# Mutating a nanobody against a Bacillota RNA-binding protein

The target is an RNA-binding protein from Bacillota, or possibly one domain of it.

Target sequence: MIKLTSPYITLGQLLKLTDWIASGGEAKSAVKTLKILINGLPDDRRGRKIYPGDTVIIEDKTYSIGQ

Starting nanobody, numbered sequentially along the chain: EVQLVESGGGLVQPGGSLRLSCAASGRTFSNDTMAWYRQAPGKGRELVAGIVGNIAIIYADSVKGRFTISRDNAKNTLYLQMNSLRPEDTAVYYCAANDRNWKYWGITRPENYQYWGQGTLVTVSS

Predicted complex (target, then binder):
């Protein structure tokens, strides 16, 4: 479970903090190879804002986003 | 020299509470990632809870709703309030911190952390 202390995080930030990608340049191509669902819909945009109440599934892991 | 020193562990009955502290010295960690890990006998270290800069707090599913991580930047100290303790929470609890190396700001892998405390034992037993 992830509790935000900011109004939102981006998908890119989430991928880095959960260790799905290393920080830096590899994030762009690595995101394209991951199966990502946000609230049940495919979305792999690094700038996608994720808010409290959202559910993110990355491959086989589910992240509930709260505050 | 950077040091992390945990305290507050002990023996407690199921359903009880403990508050762990991690006093940091040698540098300020106010914007860094800090975390609590635990290691039960015969198991690897697992993330319990982490504070990722000023962005997010992450909890392992097994402690969700029972444990609260917090940080007092004025005291350079990380806390873990543990409520509704269960026998399966028995472990050595470790404080960990990384510096602001953006290459390593992931929080789920122990190898991302440069600084570790000695551990404090928590035993939950009736």
């Amino acid at each position: 479970m992830i509790k935000l202390t900011s109004p939102y995080i981006t998908l890119g930030q989430l991928l880095k903090l959960t260790d799905w990608i290393a920080s830096g340049g590899e994030a762009k191509s690595a995101v394209k190879t991951l199966k990502i669902l946000i609230n049940g819909l495919p979305d792999d945009r690094r700038g996608r804002k994720i808010y409290p109440g959202d559910t993110v599934i990355i491959e086989d892991k589910t992240y509930s986003i709260g505050q | 020299e950077v040091q992390l020193v945990e305290s507050g562990g002990g023996l407690v009955q199921p359903g009880g509470s403990l508050r762990l502290s991690c006093a940091a010295s040698g540098r300020t960690f106010s914007n860094d990632t800090m975390a609590w890990y635990r290691q039960a006998p015969g198991k690897g270290r697992e993330l319990v809870a982490g504070i990722v800069g000023n962005i997010a707090i992450i909890y392992a599913d097994s402690v969700k709703g029972r444990f609260t991580i917090s940080r007092d930047n004025a005291k350079n100290t990380l806390y873990l309030q543990m409520n509704s303790l269960r026998p399966e929470d028995t472990a050595v609890y470790y404080c960990a911190a990384n510096d602001r190396n953006w290459k390593y700001w992931g929080i789920t892998r122990p190898e991302n952390y440069q600084y570790w405390g000695q551990g404090t034992l928590v035993t939950v037993s009736s």

Every structure and outcome here is computed rather than measured.

## Trial 1

Should the binder mutations I57E and I107L go into affinity maturation? Yes; together they are predicted to boost binding.

In CDR2, E57 keeps the backbone hydrogen bond to target K3 and now also rests against that lysine, plausibly helped by their opposite charges. In CDR3, L107 preserves the contacts with target L17 and D19. Neither mutation can be credited alone. Both enter the template, the best design so far, on which each trial builds.

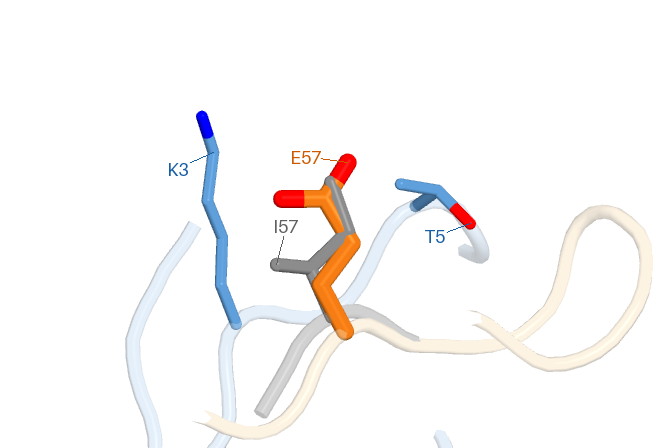
I57E beside target K3 and T5, with the old side chain gray, the new one orange and target residues blue. Each close-up shows one of several predicted models, with close polar atoms joined by dashes; the text counts only contacts that most of the models share.

## Trial 2

Could you tell me whether V52F improves affinity? Yes, predicted affinity improves greatly.

V52 in CDR2 has no lasting contact, whereas phenylalanine reaches Q13, K16 and L17 on a target helix. The larger ring probably buries nonpolar surface that valine leaves uncovered. F52 joins the template.

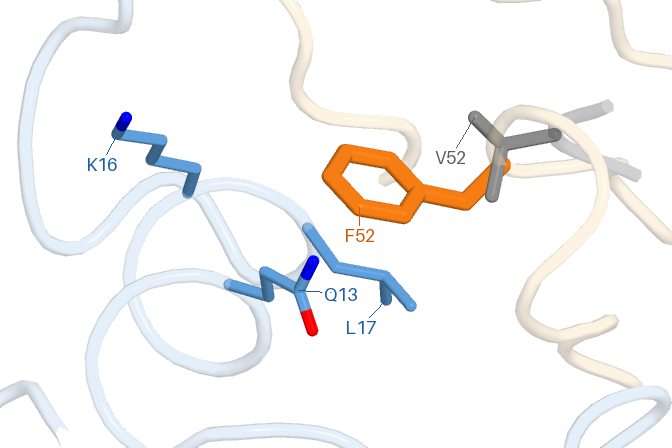
V52F with target Q13, K16 and L17.

## Trial 3

Does the variant with W105G, L107I and T108E gain or lose affinity? It is predicted to lose a great deal.

Glycine gives up W105's hydrogen bond and packing with target S23. T108's side-chain hydrogen bond to target D19 gives way to a close pair of negative charges, and I107 loses a backbone bond to the same aspartate. Lost packing and repulsion may both contribute.

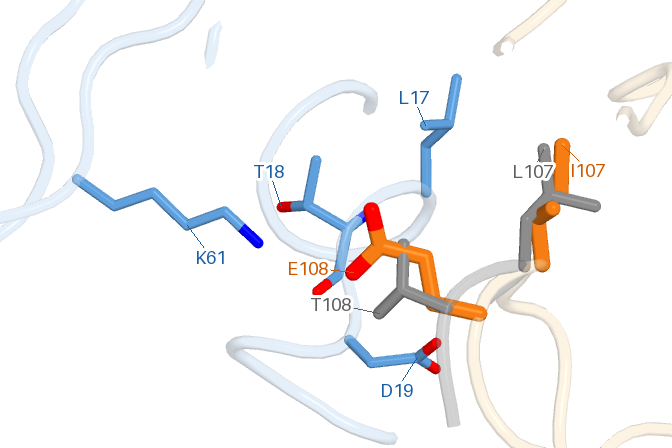
T108E and L107I with target L17, T18, D19 and K61.

## Trial 4

Is Y104H with L107D deleterious to binding? Yes, severely so in the prediction.

In the template, Y104 lies against target A22 and L107 against target L17. The variant cannot be placed reliably, so its contacts are unknown. A charged aspartate would plausibly suit that leucine poorly, though Y104H may share the blame.

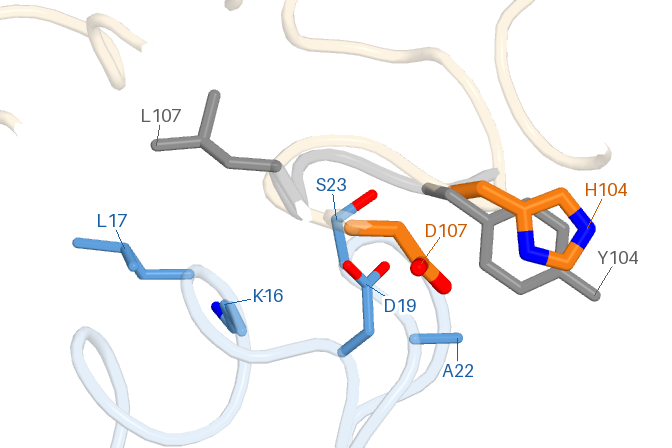
L107D and Y104H laid onto the template's pose, with target K16, L17, D19, A22 and S23.

## Trial 5

Where does Y59W with G106Y land relative to the template? Far below it in predicted binding.

Y59 and G106 form backbone hydrogen bonds with target M1 and K16, respectively. With both enlarged, no dependable binding arrangement emerges. Glycine may permit a close approach that tyrosine prevents, but the two mutations are not separated.

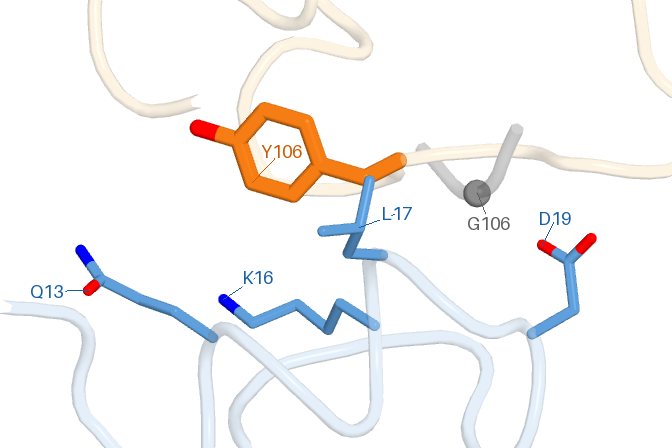
G106Y with target Q13, K16, L17 and D19.

## Trial 6

Should F52L, E57G and L107Y be taken forward? No; they are expected to undermine binding badly.

L52 touches target Q13 but no longer K16 or L17. G57 loses the packing against target T5, while Y107 meets target K16 and L17 but forfeits the backbone bond to L17. Poorer coverage of the helix at position 52 is one likely cost among several.

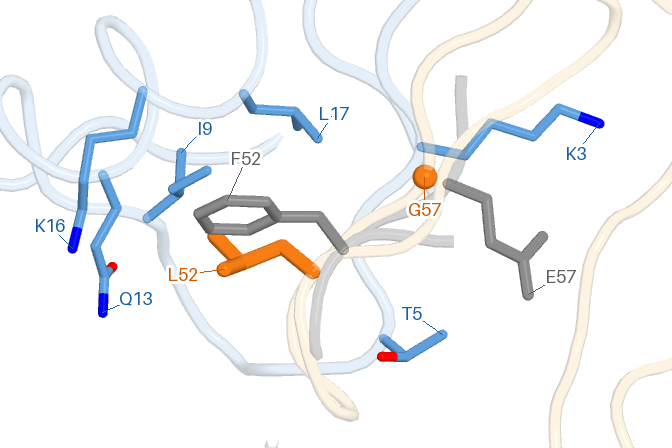
E57G and F52L with target K3, T5, I9, Q13, K16 and L17.

## Trial 7

Does T108H improve this binder's affinity? No, modelled affinity drops.

Threonine sits against target T18 and hydrogen-bonds to its backbone and to D19. Here histidine keeps only a bond from its own backbone to D19, and binder R109 and N112 also lose bonds to that aspartate. In this template, the ring seems to unsettle the polar network.

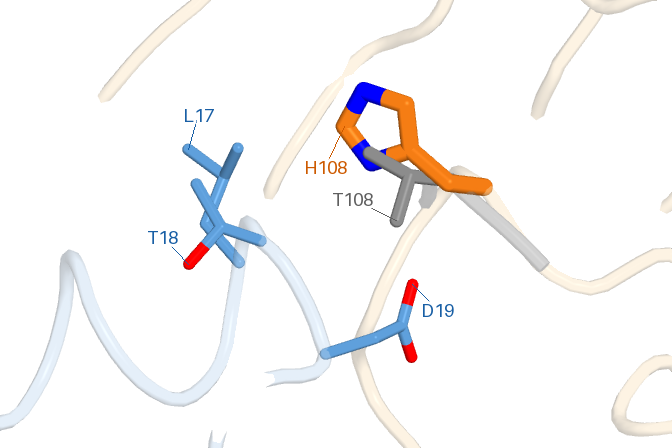
T108H with target L17, T18 and D19.

## Trial 8

Is affinity gained or lost with F52V and E57I? The prediction is a heavy loss.

Both mutations restore starting residues. I57 makes the same contacts as E57, but V52 only grazes target L17 and leaves Q13 and K16 behind. Together with trial 2, this points to the missing ring as the main cause.

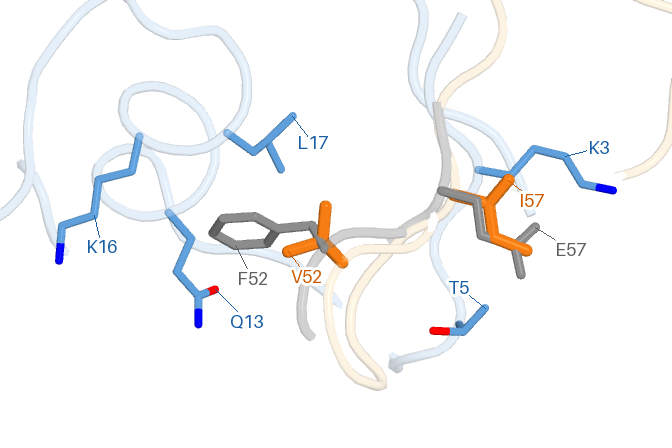
E57I and F52V with target K3, T5, Q13, K16 and L17.

## Trial 9

Are Y104F and G106M harmful together? Yes, predicted binding is much weaker.

F104 loses steady contact with target A22. M106 leans on target D19 and A22 but lacks glycine's backbone bond to K16, and binder F52 parts from target Q13 and K16. The added side chain may displace the loop, although the missing tyrosine hydroxyl could also matter.

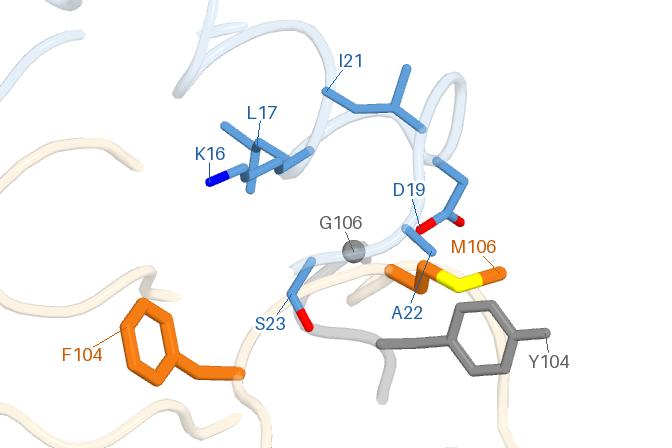
G106M and Y104F with target K16, L17, D19, I21, A22 and S23.

## Trial 10

How does the variant with W102R, L107I and T108E compare with the template? Its predicted binding is lower.

R102 loses the backbone bond to target S23, while I107 keeps leucine's contacts. E108 finds a hydrogen bond to target Y63 but gives up threonine's side-chain bonds to T18 and D19. Binder G106 also loses its bond to target K16. The new contacts apparently fail to repay these losses.

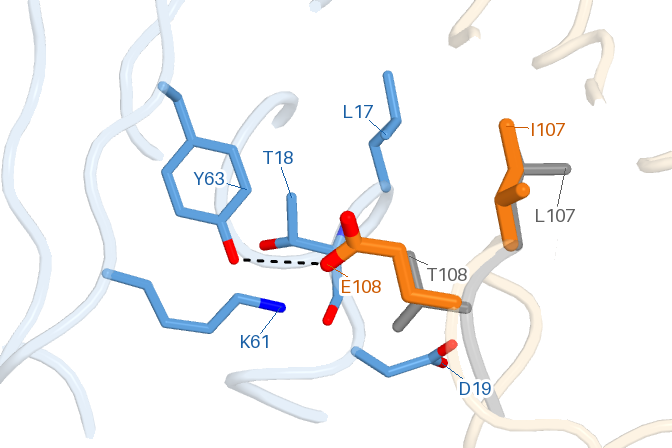
T108E and L107I with target L17, T18, D19, K61 and Y63.

## Trial 11

Do I55S, K103H and W105S belong in affinity maturation? No; they are predicted to weaken binding sharply.

S55 keeps the backbone bonds to target T5 and S6 but no longer reaches I9. H103 and S105 both let go of target S23, although S105 hydrogen-bonds to K16. The small polar serines probably cannot replace the nonpolar surface removed, but no mutation is isolated.

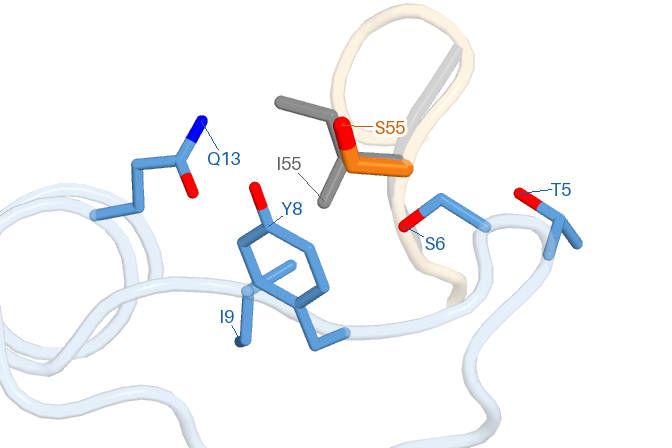
I55S with target T5, S6, Y8, I9 and Q13.

## Trial 12

Would W105G with T108S improve affinity? No, computed affinity falls.

G105 forms a backbone bond with target A22 but loses tryptophan's hold on S23. S108 still hydrogen-bonds to target D19, yet loses threonine's packing and bond with T18. Trimming these side chains seems to cost useful contact.

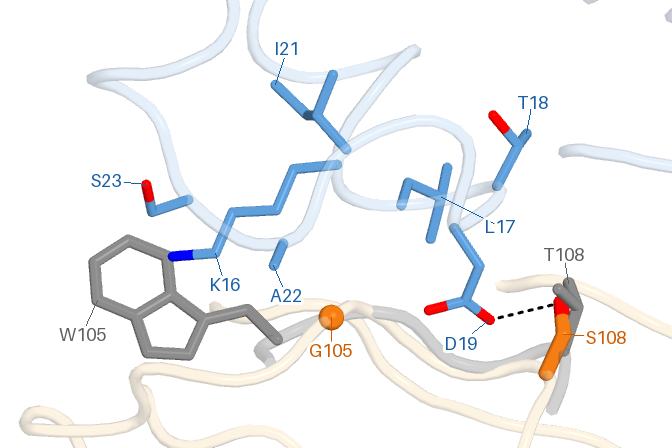
T108S and W105G with target K16, L17, T18, D19, I21, A22 and S23.

## Trial 13

Does the binder gain or lose affinity with G106K and T108I? It is expected to lose substantially.

The template's G106 bonds to the backbone of target K16, and T108 to target T18 and D19. The variant's placement is too uncertain to show what survives. Lysine's bulk may be the problem, since tyrosine and methionine at 106 also accompany large losses.

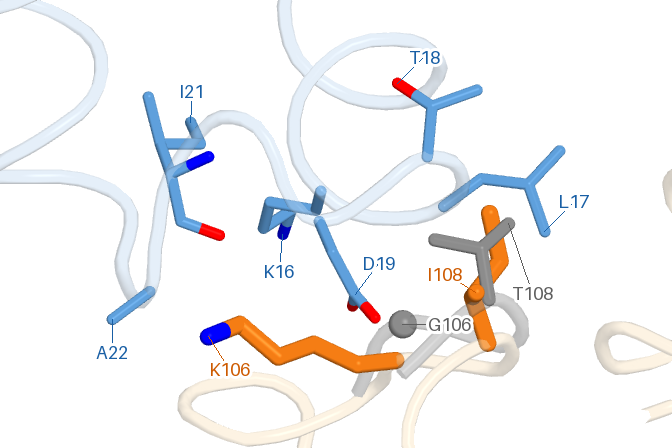
T108I and G106K with target K16, L17, T18, D19, I21 and A22.

## Trial 14

Is the combination of I58F, N98R and T108H deleterious? No; it is predicted to be advantageous.

Where I58 packs against target I2 and L17, F58 merely brushes M1 and I2. Position 98 has no steady contact before or after. H108 now rests on target T18 and hydrogen-bonds to D19 and the L17 backbone. Meanwhile, binder W105 gains contacts with target I21, A22 and G24, as binder W102 and K103 release S23.

T108H alone lowers predicted affinity in trial 7, so its companions may help the loop settle differently, though the contacts do not show how. All three mutations join the template.

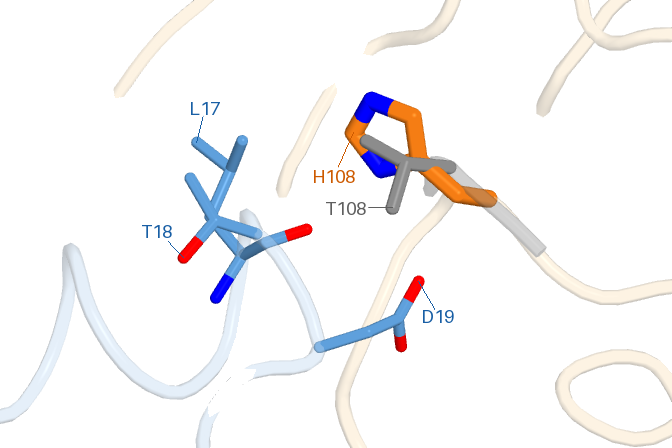
T108H with target L17, T18 and D19.

## Trial 15

Where does W105G alone land against this template? Below it in modelled binding.

Tryptophan spreads across target K16 and the stretch from I21 to G24. Glycine keeps only the backbone bond to A22, and binder H108 loses its side-chain bond to target D19. The indole's broad packing appears to be worth more than the backbone bonds gained nearby.

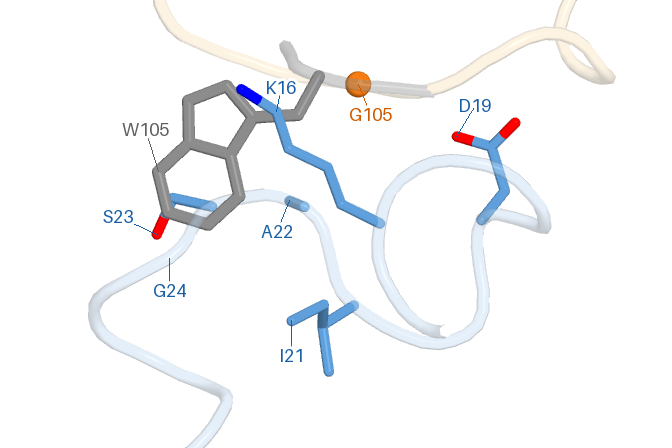
W105G with target K16, D19, I21, A22, S23 and G24.

## Trial 16

Should W105G with H108I go into affinity maturation? It is optional; predicted binding is about the same, and the template stays unchanged.

G105 again keeps only its bond to target A22. I108 loses histidine's side-chain hydrogen bonds but still packs against target T18, and binder R109 gains a backbone bond to target D19. Compared with trial 15, H108I seems to offset the missing tryptophan, for reasons the contacts leave unclear.

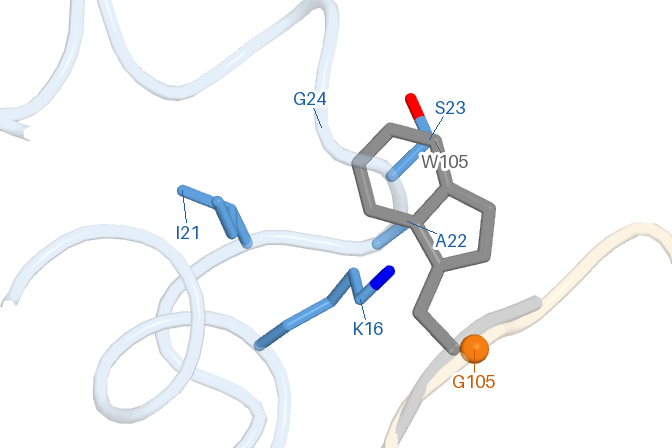
W105G with target K16, I21, A22, S23 and G24.

## What this target wants from a binder

The best design comes from trial 14. It carries V52F, I57E, I58F, N98R, I107L and T108H, has a confidently modelled interface, and is predicted to bind far better than the start.

Final sequence: EVQLVESGGGLVQPGGSLRLSCAASGRTFSNDTMAWYRQAPGKGRELVAGIFGNIAEFYADSVKGRFTISRDNAKNTLYLQMNSLRPEDTAVYYCAARDRNWKYWGLHRPENYQYWGQGTLVTVSS

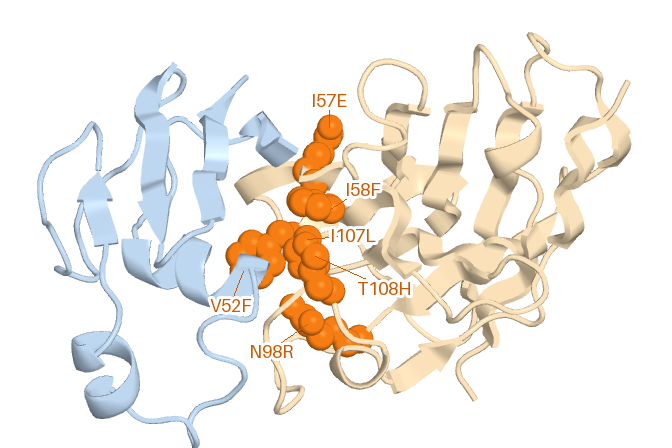
The final complex, with the target pale blue, the binder pale orange and side chains that differ from the start as orange spheres.

The predictions favor a CDR2 whose backbone, at positions 55, 57 and 59, pairs with target M1, K3, T5 and S6. Phenylalanine at 52, against the target helix at L17, is the clearest single gain. Isoleucine at 55 and glutamate at 57 are supported only by combined mutations.

In CDR3, they favor glycine at 106 against target K16, leucine at 107 against target L17, and tryptophan at 105 across target I21 to G24, although isoleucine at 108 appears to compensate for losing that ring. Position 108 does best packing against target T18, with the preferred side chain depending on other mutations, while binder R109 forms a salt bridge and N112 a hydrogen bond with target D19.

The predictions argue against shrinking position 52. Less certainly, because these mutations come in combinations, they also disfavor a bulky residue at 106 and acidic residues at 107 or 108, near target D19.